Q: The target is a DUF3617 domain-containing protein from Vibrionaceae: MKRKLLGLLMFSFPCLALSSGGYEVSVMVKDAEKELIFPSLEMPFFGQTVISHAGDCAYSGKLTQESETTIRLEGKMSCHYKEGDSFMDMPALSLDGSGQVASIELGDGDAHMWKYNVEVKPIN

The starting antibody Fv, numbered sequentially along its heavy (HC) and light (LC) chains, is: VH: EVQLVESGAEVKKPGSSVKVSCKASGDTFSNSAISWVRQAPGQGLEWMGGIYPFYTFINYAQKFQGRVTITADESTSTAYMELSSLRSEDTAVYYCARGDIEFDDSSYYYGPMDVWGQGTTVTVSS VL: QSALTQPASVSGSLGQSVTISCTGSSSDIGDDNYVSWYQQHPGKAPNLMIYDDERASGVSNRFSGSKSGNTASLTISGLQAEDEADYYCSSSKKTFGPVFGGGTKLTVL

In silico complex, binder last:
């Protein structure tokens, strides 16, 4: 079975100053045939950990300022299935502070077995 | 030929942390998964977690989550494992091992570990 | 307590065959799990011998792996002195990382 990885897909908006009202973060994770859509995480302060739940899983996100125009999202996901527990540090993302959509996919050929989609939006 | 070379032995006090390095040579670092496996004296093997450096894609075993942090530096082809809040039960040999992320019809998993480091002995004593 | 159960020891005479078993729950060893076998000599790192039913590069055809139900087996034919070692099974679990058996000490008589 050949291993395939799709690259990071990033969509950028015009560069603006970082949001003083914080960010709304929308997270979706697809693992096998299950799609986990987490309720949006409101992150009013950098360095604050915010937790959202979908299905058997909890997503924990933290934003930090990376530069004057970029933010860094660090995500962790824990799942408690009948078959056992799963603990993952999600790929860290450097995102445009004006807002951005990012996607990482892992798969075999055209089948995408694992996906991590994030959208960050400033809160005005 | 692919080789994994780990950092030297460590003696630590309870409550401290240890960070073990694993430098890869002879192969592409970012296209492999690096696992951490420990073995206490006279005991079996325990998988602690693994990393796929290209995306910094990291998984942890339940037993170690919260105490272990796995990282990598692509520019030096080096993976790291840091274990915090050390106890005497953490005395063990810590191996890094190379494998791949394998895929099937429904998910992903860590494939077999075909290259192993020499092991790093960590002794936790007061 | 290991997720996978192996006998603590097995023995065999030079030239004989031995089989080491590895048993798990249906979630640890089943249709969707691949079992690997590692050999470890004293003081050395483990060495991959078998992945599923395939031998690792350079491994003698005296080593073979099989799986039936919730049990995987490593068979070593034509035992040699160098085969005396510890043997670990490992199951690749989806999204959870691999788990190891407790290990089996093989003694060659």
């Amino acid at each position: 079975m050949k291993r395939k990885l799709l690259g990071l897909l990033m969509f950028s908006f015009p560069c603006l100053a970082l949001s003083s009202g914080g960010y709304e973060v929308s997270v979706m994770v697809k693992d096998a045939e299950k799609e986990l859509i987490f309720p949006s995480l409101e992150m009013p302060f950098f360095g604050q950990t915010v937790i959202s739940h979908a299905g058997d899983c909890a997503y924990s996100g933290k934003l930090t300022q990376e530069s004057e125009t970029t933010i860094r999202l660090e995500g962790k996901m824990s799942c408690h299935y009948k078959e056992g527990d799963s603990f993952m540090d999600m790929p860290a993302l450097s995102l445009d502070g004006s807002g951005q959509v990012a996607s990482i996919e892992l798969g075999d050929g055209d089948a995408h077995m694992w996906k991590y989609n994030v959208e960050v939006k400033p809160i005005n | 030929e692919v080789q994994l070379v780990e950092s030297g032995a460590e003696v630590k006090k309870p409550g401290s942390s240890v960070k073990v390095s694993c430098k890869a040579s002879g192969d592409t670092f970012s296209n492999s998964a690096i696992s951490w496996v420990r073995q206490a004296p006279g005991q079996g093997l325990e998988w602690m977690g693994g990393i796929y450096p290209f995306y910094t894609f990291i998984n942890y075993a339940q037993k170690f989550q919260g105490r272990v942090t796995i990282t990598a530096d692509e520019s030096t082809s080096t993976a790291y494992m840091e274990l915090s809040s050390l106890r005497s039960e953490d005395t063990a040999v810590y191996y890094c091992a190379r494998g791949d992320i394998e895929f099937d019809d429904s998910s992903y998993y860590y494939g077999p570990m075909d290259v192993w480091g020499q092991g790093t002995t960590v002794t936790v004593s007061s | 307590q290991s997720a996978l159960t192996q006998p603590a020891s097995v023995s065999g005479s030079l030239g004989q065959s031995v089989t080491i078993s590895c048993t798990g729950s249906s979630s640890d060893i089943g249709d969707d799990n691949y079992v690997s076998w590692y050999q470890q000599h004293p003081g050395k790192a483990p060495n991959l011998m078998i992945y599923d039913d395939e031998r690792a590069s350079g491994v003698s055809n005296r080593f073979s792996g099989s799986k039936s139900g919730n049990t995987a087996s490593l068979t070593i034919s034509g035992l040699q002195a160098e085969d005396e070692a510890d043997y670990y099974c490992s199951s690749s679990k989806k999204t959870f990382g691999p788990v190891f058996g407790g290990g089996t000490k093989l003694t060659v008589l």

A: Every structure and binding outcome here is computed, not measured.

Q: The first step is HC Y55F/LC F96K. HC Y55, in CDR-H2, rests on target I104 and L106, while LC F96, in CDR-L3, covers target Y81 and E83 through S86. Is this variant an improvement over the start?

A: No, it's predicted to be a large step backward, and the start remains the reference. No reliable binding pose emerges, so contacts can't show which mutation is responsible.

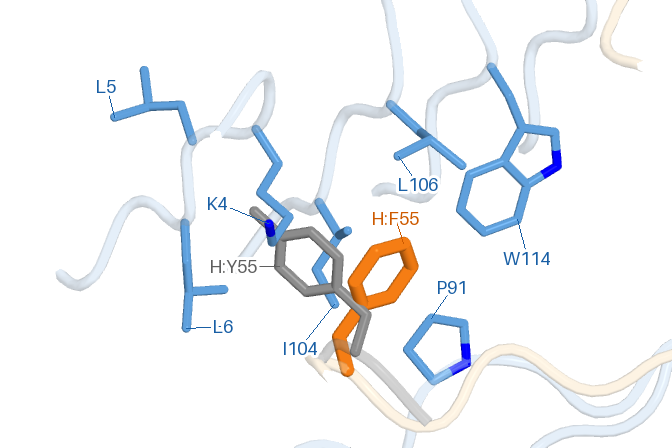
HC Y55F, with the old side chain gray, the new one orange, and target residues including I104 and L106 blue. These views use one predicted model apiece and draw its polar contacts as dashes; the text goes by what most predictions agree on, which may be fewer bonds.

Q: LC T95 makes a backbone hydrogen bond with target S86. Will LC T95I let the binder engage more strongly?

A: Yes, more strongly in the prediction, and this becomes the reference. Isoleucine lies against target Y81 and S86, suggesting that a nonpolar side chain suits the spot beside that ring. Elsewhere, HC D104 gains a backbone hydrogen bond with target H112, and HC F103 leaves target M113.

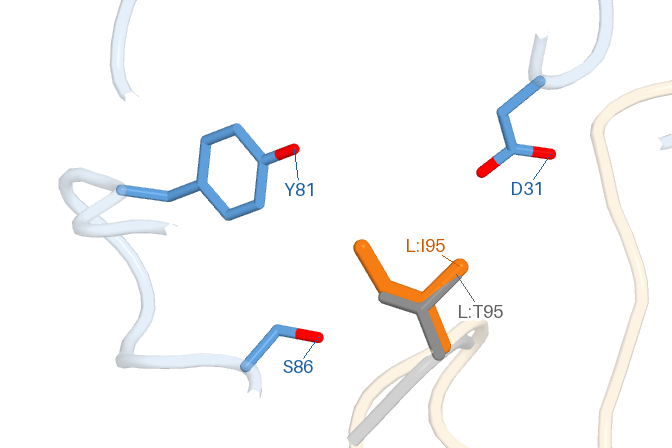
LC T95I beside target Y81 and S86.

Q: In CDR-H3, HC D104 has that bond and HC Y108 leans on target W114. Does HC D104T/Y108V strengthen the hold?

A: No, predicted binding gets much weaker. Threonine only grazes target H112, while valine still meets W114. The lost bond, the lost aromatic surface or both could be responsible.

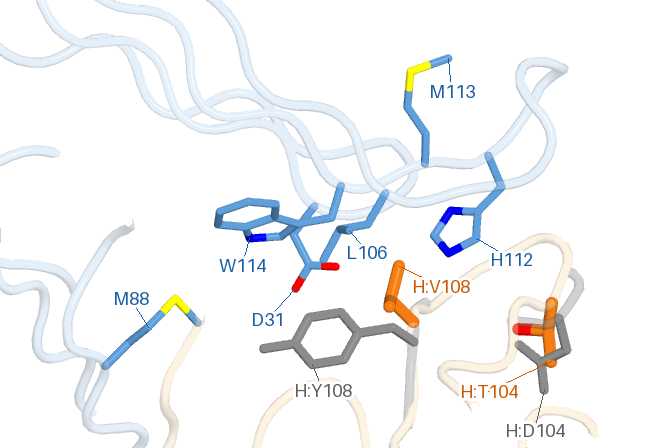
HC D104T/Y108V near target H112, M113 and W114.

Q: In CDR-H2, HC T56 skims target D89 through P91, and HC F57 contacts target M88, L106 and W114. Does HC T56E/F57L improve on the reference?

A: Yes, it's a predicted improvement, and both mutations carry forward. Glutamate stays peripheral, while leucine nestles against target M88, P91 and W114. HC Y108 now reaches target L106, though HC D104 loses its bond. Leucine may fit this hydrophobic patch better, but neither mutation is tested alone.

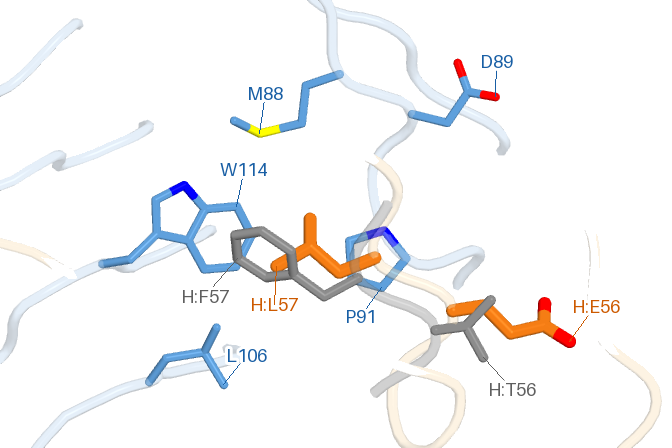
HC T56E/F57L with target M88, P91 and W114.

Q: LC Y34, in CDR-L1, has no lasting target contact. Will LC Y34F make engagement stronger?

A: No, modelled binding is about as strong, so the reference stays. Phenylalanine also lacks a steady partner, which may be why the hydroxyl matters little. HC Y108 slips off target L106.

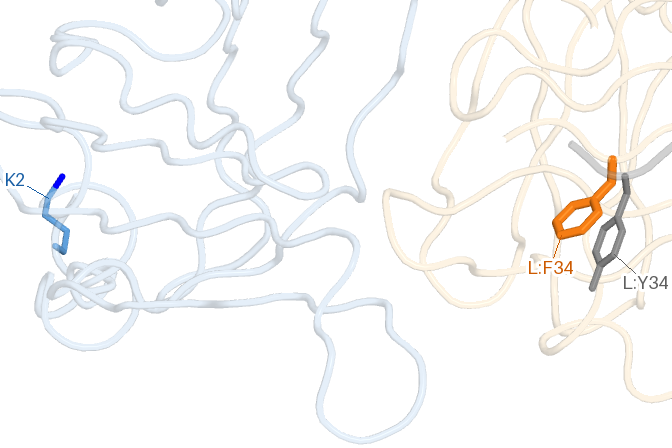
LC Y34F with target K2.

Q: HC F103 now lies on target L106, G107 and M113, and HC D104 just brushes that methionine. Does HC F103Y/D104I tighten the grip?

A: No, computed binding stays roughly where it was. Tyrosine keeps target L106 and G107, isoleucine finds no steady contact, and HC S106 picks up target A32 and M113. Keeping a ring may preserve the main packing.

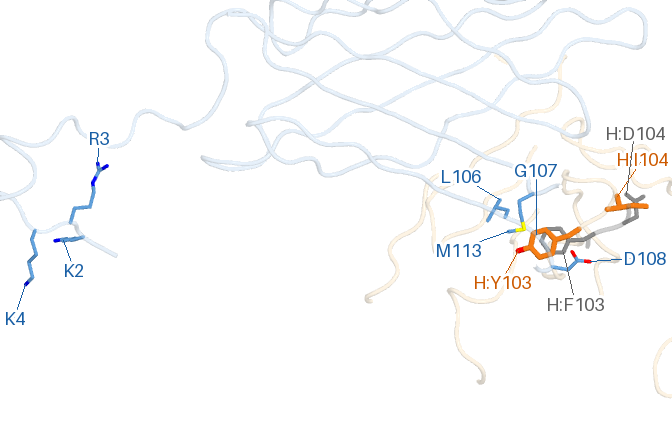
HC F103Y/D104I near target L106, G107 and M113.

Q: HC L57 sits among target M88, P91 and W114, and HC S107 hydrogen-bonds to target D31. Is HC L57D/S107G an improvement?

A: No, it's predicted to be far worse, with no dependable pose. Burying a charge among hydrophobic residues is probably costly, and glycine removes the serine hydroxyl, but the effects can't be separated.

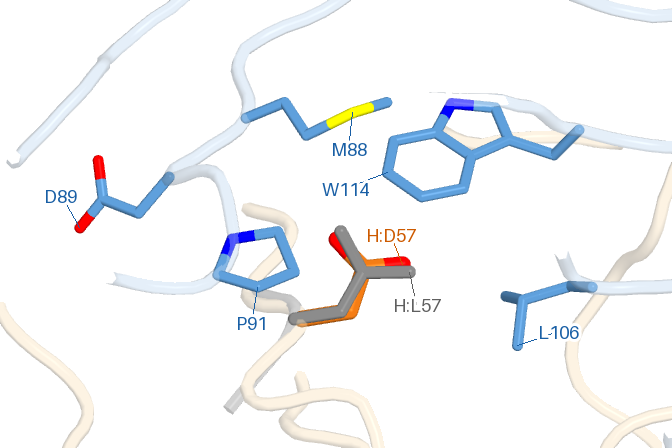
HC L57D laid onto the earlier design's pose, near target M88, P91 and W114.

Q: HC Y52, in CDR-H2, touches target L106, while HC S106, in CDR-H3, hardly reaches target A32 and M113. Will HC Y52I/S106M engage the target more strongly?

A: Yes, stronger binding is predicted, making this the reference. Isoleucine only skims target L106, and HC Y55 loses a contact with target P91, but methionine settles against target A32 with a hydrogen bond between their backbones. That foothold may outweigh the losses, though the gain belongs to the pair.

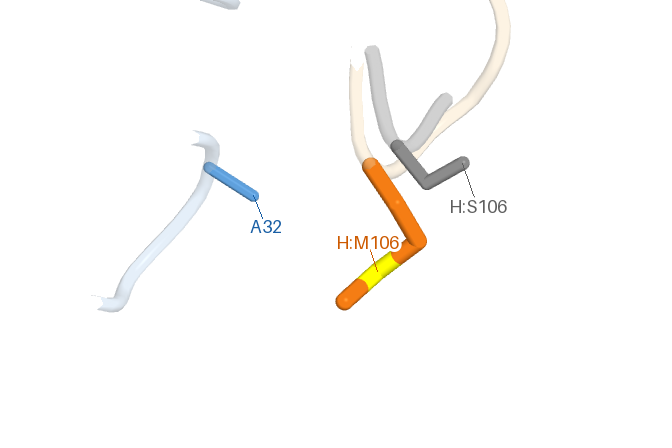
HC S106M beside target A32.

Q: HC M106 holds target A32, and HC I58 similarly lies against target D89, bonded backbone to backbone. Does HC I58L/M106R strengthen binding?

A: No, it's expected to weaken. Both backbone bonds survive, and arginine trades packing against target A32 for contact and a salt bridge with E33. HC S107 loses its bond to target D31, so the new charge pair may not repay what is disturbed.

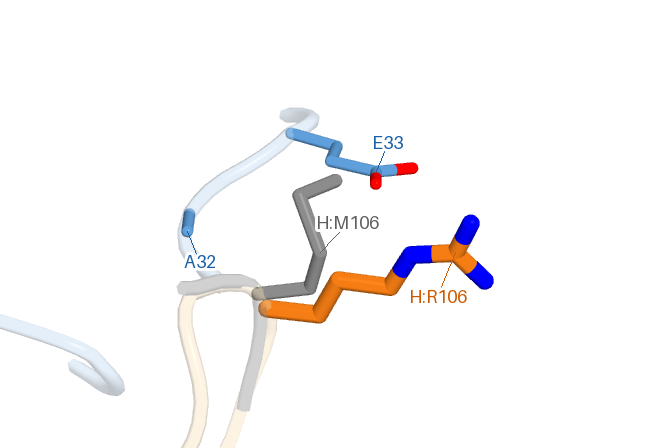
HC M106R with target A32 and E33.

Q: HC Y108 spans target L106 and W114. Is HC Y108L better than the reference?

A: No, it's a predicted step backward. Leucine keeps only target W114, while HC F103 and M106 lose packing with target M113 and A32, respectively. A broad ring here may help seat the whole loop.

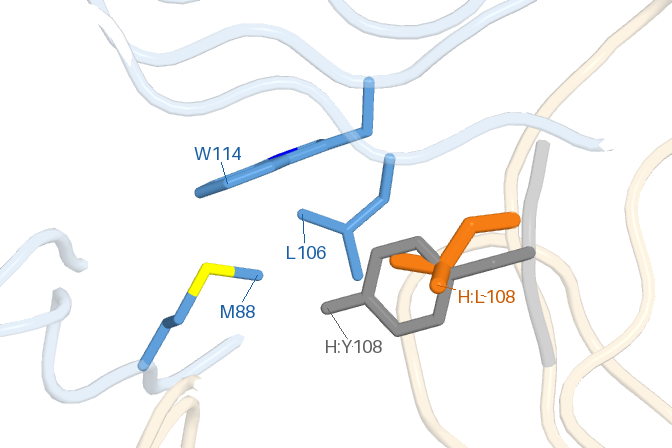
HC Y108L near target L106 and W114.

Q: HC Y55 rests on target I104 and L106, and HC F103 covers target L106 through D108 and M113. Will HC Y55N/F103R bind more strongly?

A: No, far less strongly, as modelled. Asparagine meets target P91 and I104, while arginine scarcely reaches D108. HC M106 loses its packing and HC S107 its hydrogen bond. Replacing both rings with polar groups probably leaves target L106 poorly covered.

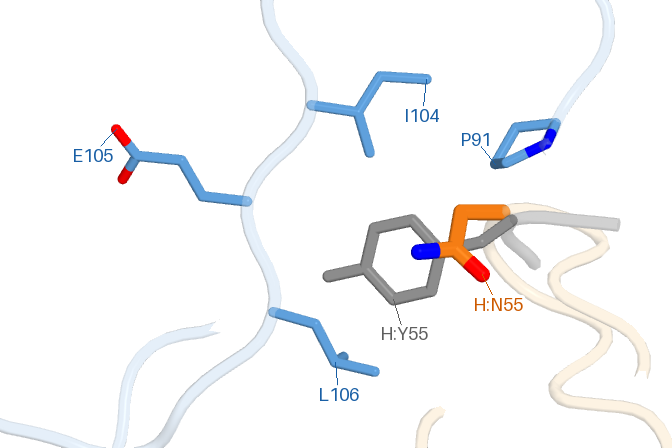
HC Y55N with target P91, I104 and L106.

Q: HC M106 sits against target A32, and LC K93, in CDR-L3, grazes target E83. Does HC M106S/LC K93R firm up the hold?

A: No, predicted binding is about the same. Serine shifts to target E33, arginine has no stable contact, and LC S27 picks up target E83. Methionine thus seems dispensable here, a caution against crediting it alone for the earlier gain.

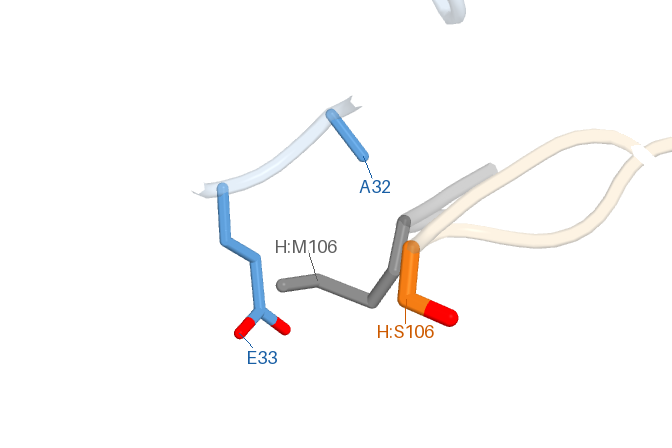
HC M106S beside target A32 and E33.

Q: HC D105 brushes target M113, and LC F96 covers target Y81 and E83 through S86. Is HC D105E/LC F96V an improvement?

A: No, it's computed to be on par. Glutamate remains marginal, and valine keeps only target G84 and D85. LC I95 swaps packing with target S86 for a backbone hydrogen bond. The contacts don't explain why losing the ring costs so little.

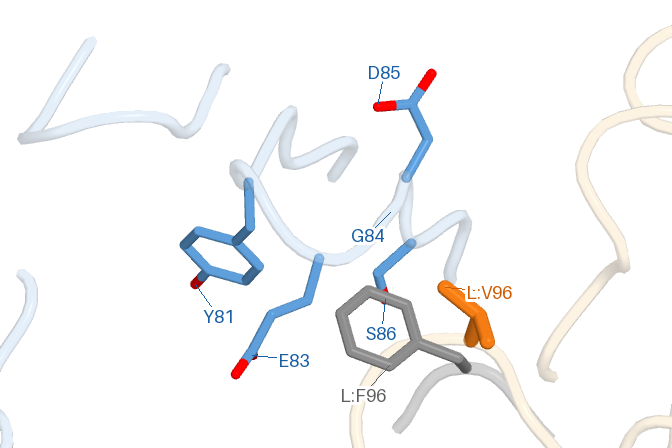
LC F96V near target Y81, G84 and D85.

Q: HC I58 pairs with target D89, while HC N59 lightly touches target F87 and M88. Will HC I58R/N59Y give stronger engagement?

A: No, much weaker engagement is predicted. Yet arginine retains the backbone bond and packing with target D89, and tyrosine presses against M88. The added charge or bulk may be unwelcome, but the contacts give no clear cause.

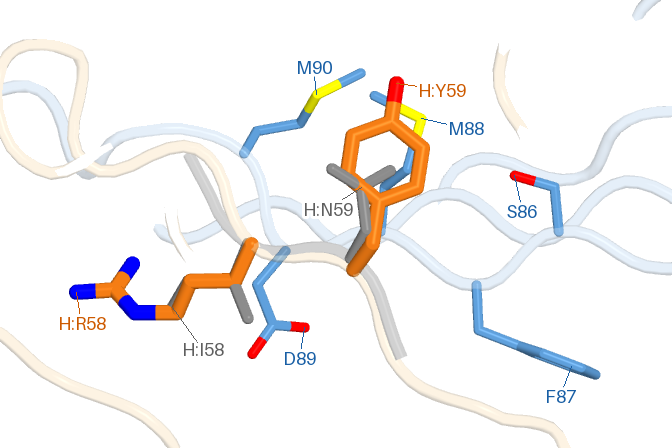
HC I58R/N59Y along target F87, M88 and D89.

Q: HC Y108 still bridges target L106 and W114. Does HC Y108F strengthen the hold?

A: No, modelled binding stays roughly level, and tyrosine is retained. Phenylalanine keeps both contacts. Alongside the leucine result, this suggests that the ring matters more than its hydroxyl.

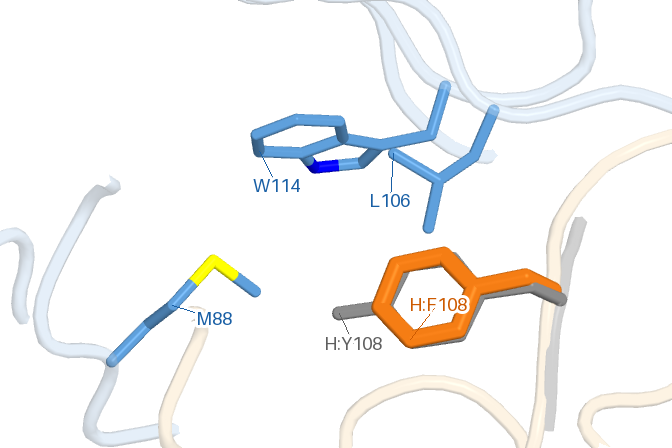
HC Y108F with target L106 and W114.

Q: HC L57 contacts target M88, P91, L106 and W114, and HC D105 skims target M113. Does HC L57W/D105I beat the reference?

A: No, it's a predicted setback. Tryptophan adds target M90, and isoleucine grazes A32. HC Y55 gains a backbone bond with target A92 and HC E56 a salt bridge with target R72, but HC F103 and M106 each lose some packing. Extra bulk in CDR-H2 may come at CDR-H3's expense.

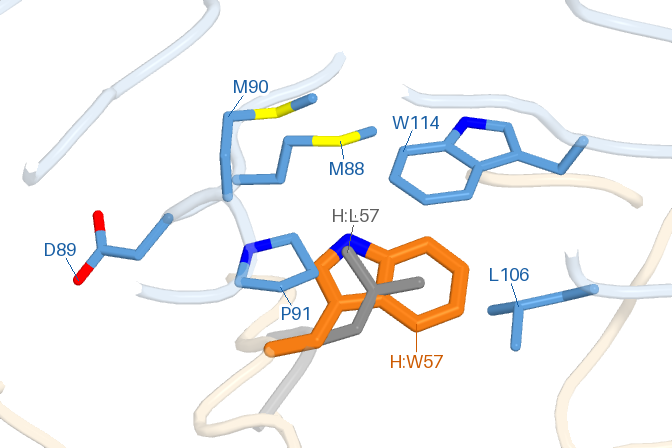
HC L57W among target M88, M90, P91 and W114.

Q: Which design ranks highest overall?

A: The one carrying HC Y52I/T56E/F57L/S106M and LC T95I, predicted to bind far better than the start: VH: EVQLVESGAEVKKPGSSVKVSCKASGDTFSNSAISWVRQAPGQGLEWMGGIIPFYELINYAQKFQGRVTITADESTSTAYMELSSLRSEDTAVYYCARGDIEFDDMSYYYGPMDVWGQGTTVTVSS VL: QSALTQPASVSGSLGQSVTISCTGSSSDIGDDNYVSWYQQHPGKAPNLMIYDDERASGVSNRFSGSKSGNTASLTISGLQAEDEADYYCSSSKKIFGPVFGGGTKLTVL

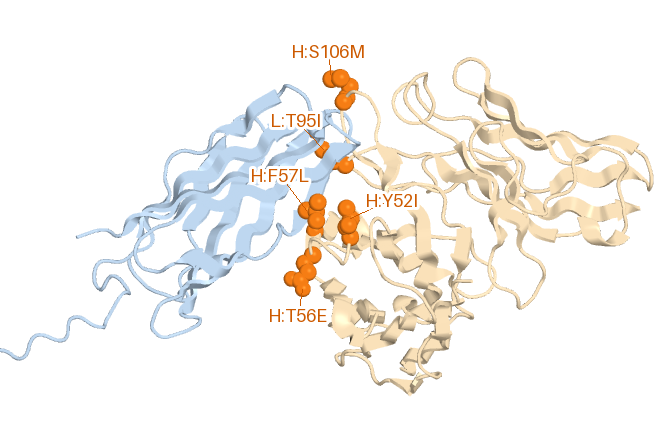
The final complex, with the target pale blue, the binder pale orange and side chains that differ from the start as orange spheres.

Q: What does this target want from a binder?

A: The predictions favor hydrophobic cover over target M88, P91, I104, L106 and W114, with leucine at HC 57 and aromatic rings at HC 55, 103 and, most clearly, 108. They favor isoleucine at LC 95, beside target Y81. In the best model, HC I58 and Y60 pair with the target backbone at D89 and F87, and HC S107 hydrogen-bonds to target D31. HC 106 appears to accept methionine or serine, and LC 96 phenylalanine or valine.

The predictions disfavor replacing the HC 108 ring with a smaller aliphatic side chain. On the less certain evidence of paired mutations, they also argue against charges at HC 57, 58, 103 and 106 or LC 96, and against extra bulk at HC 57 and 59, even when it adds contacts.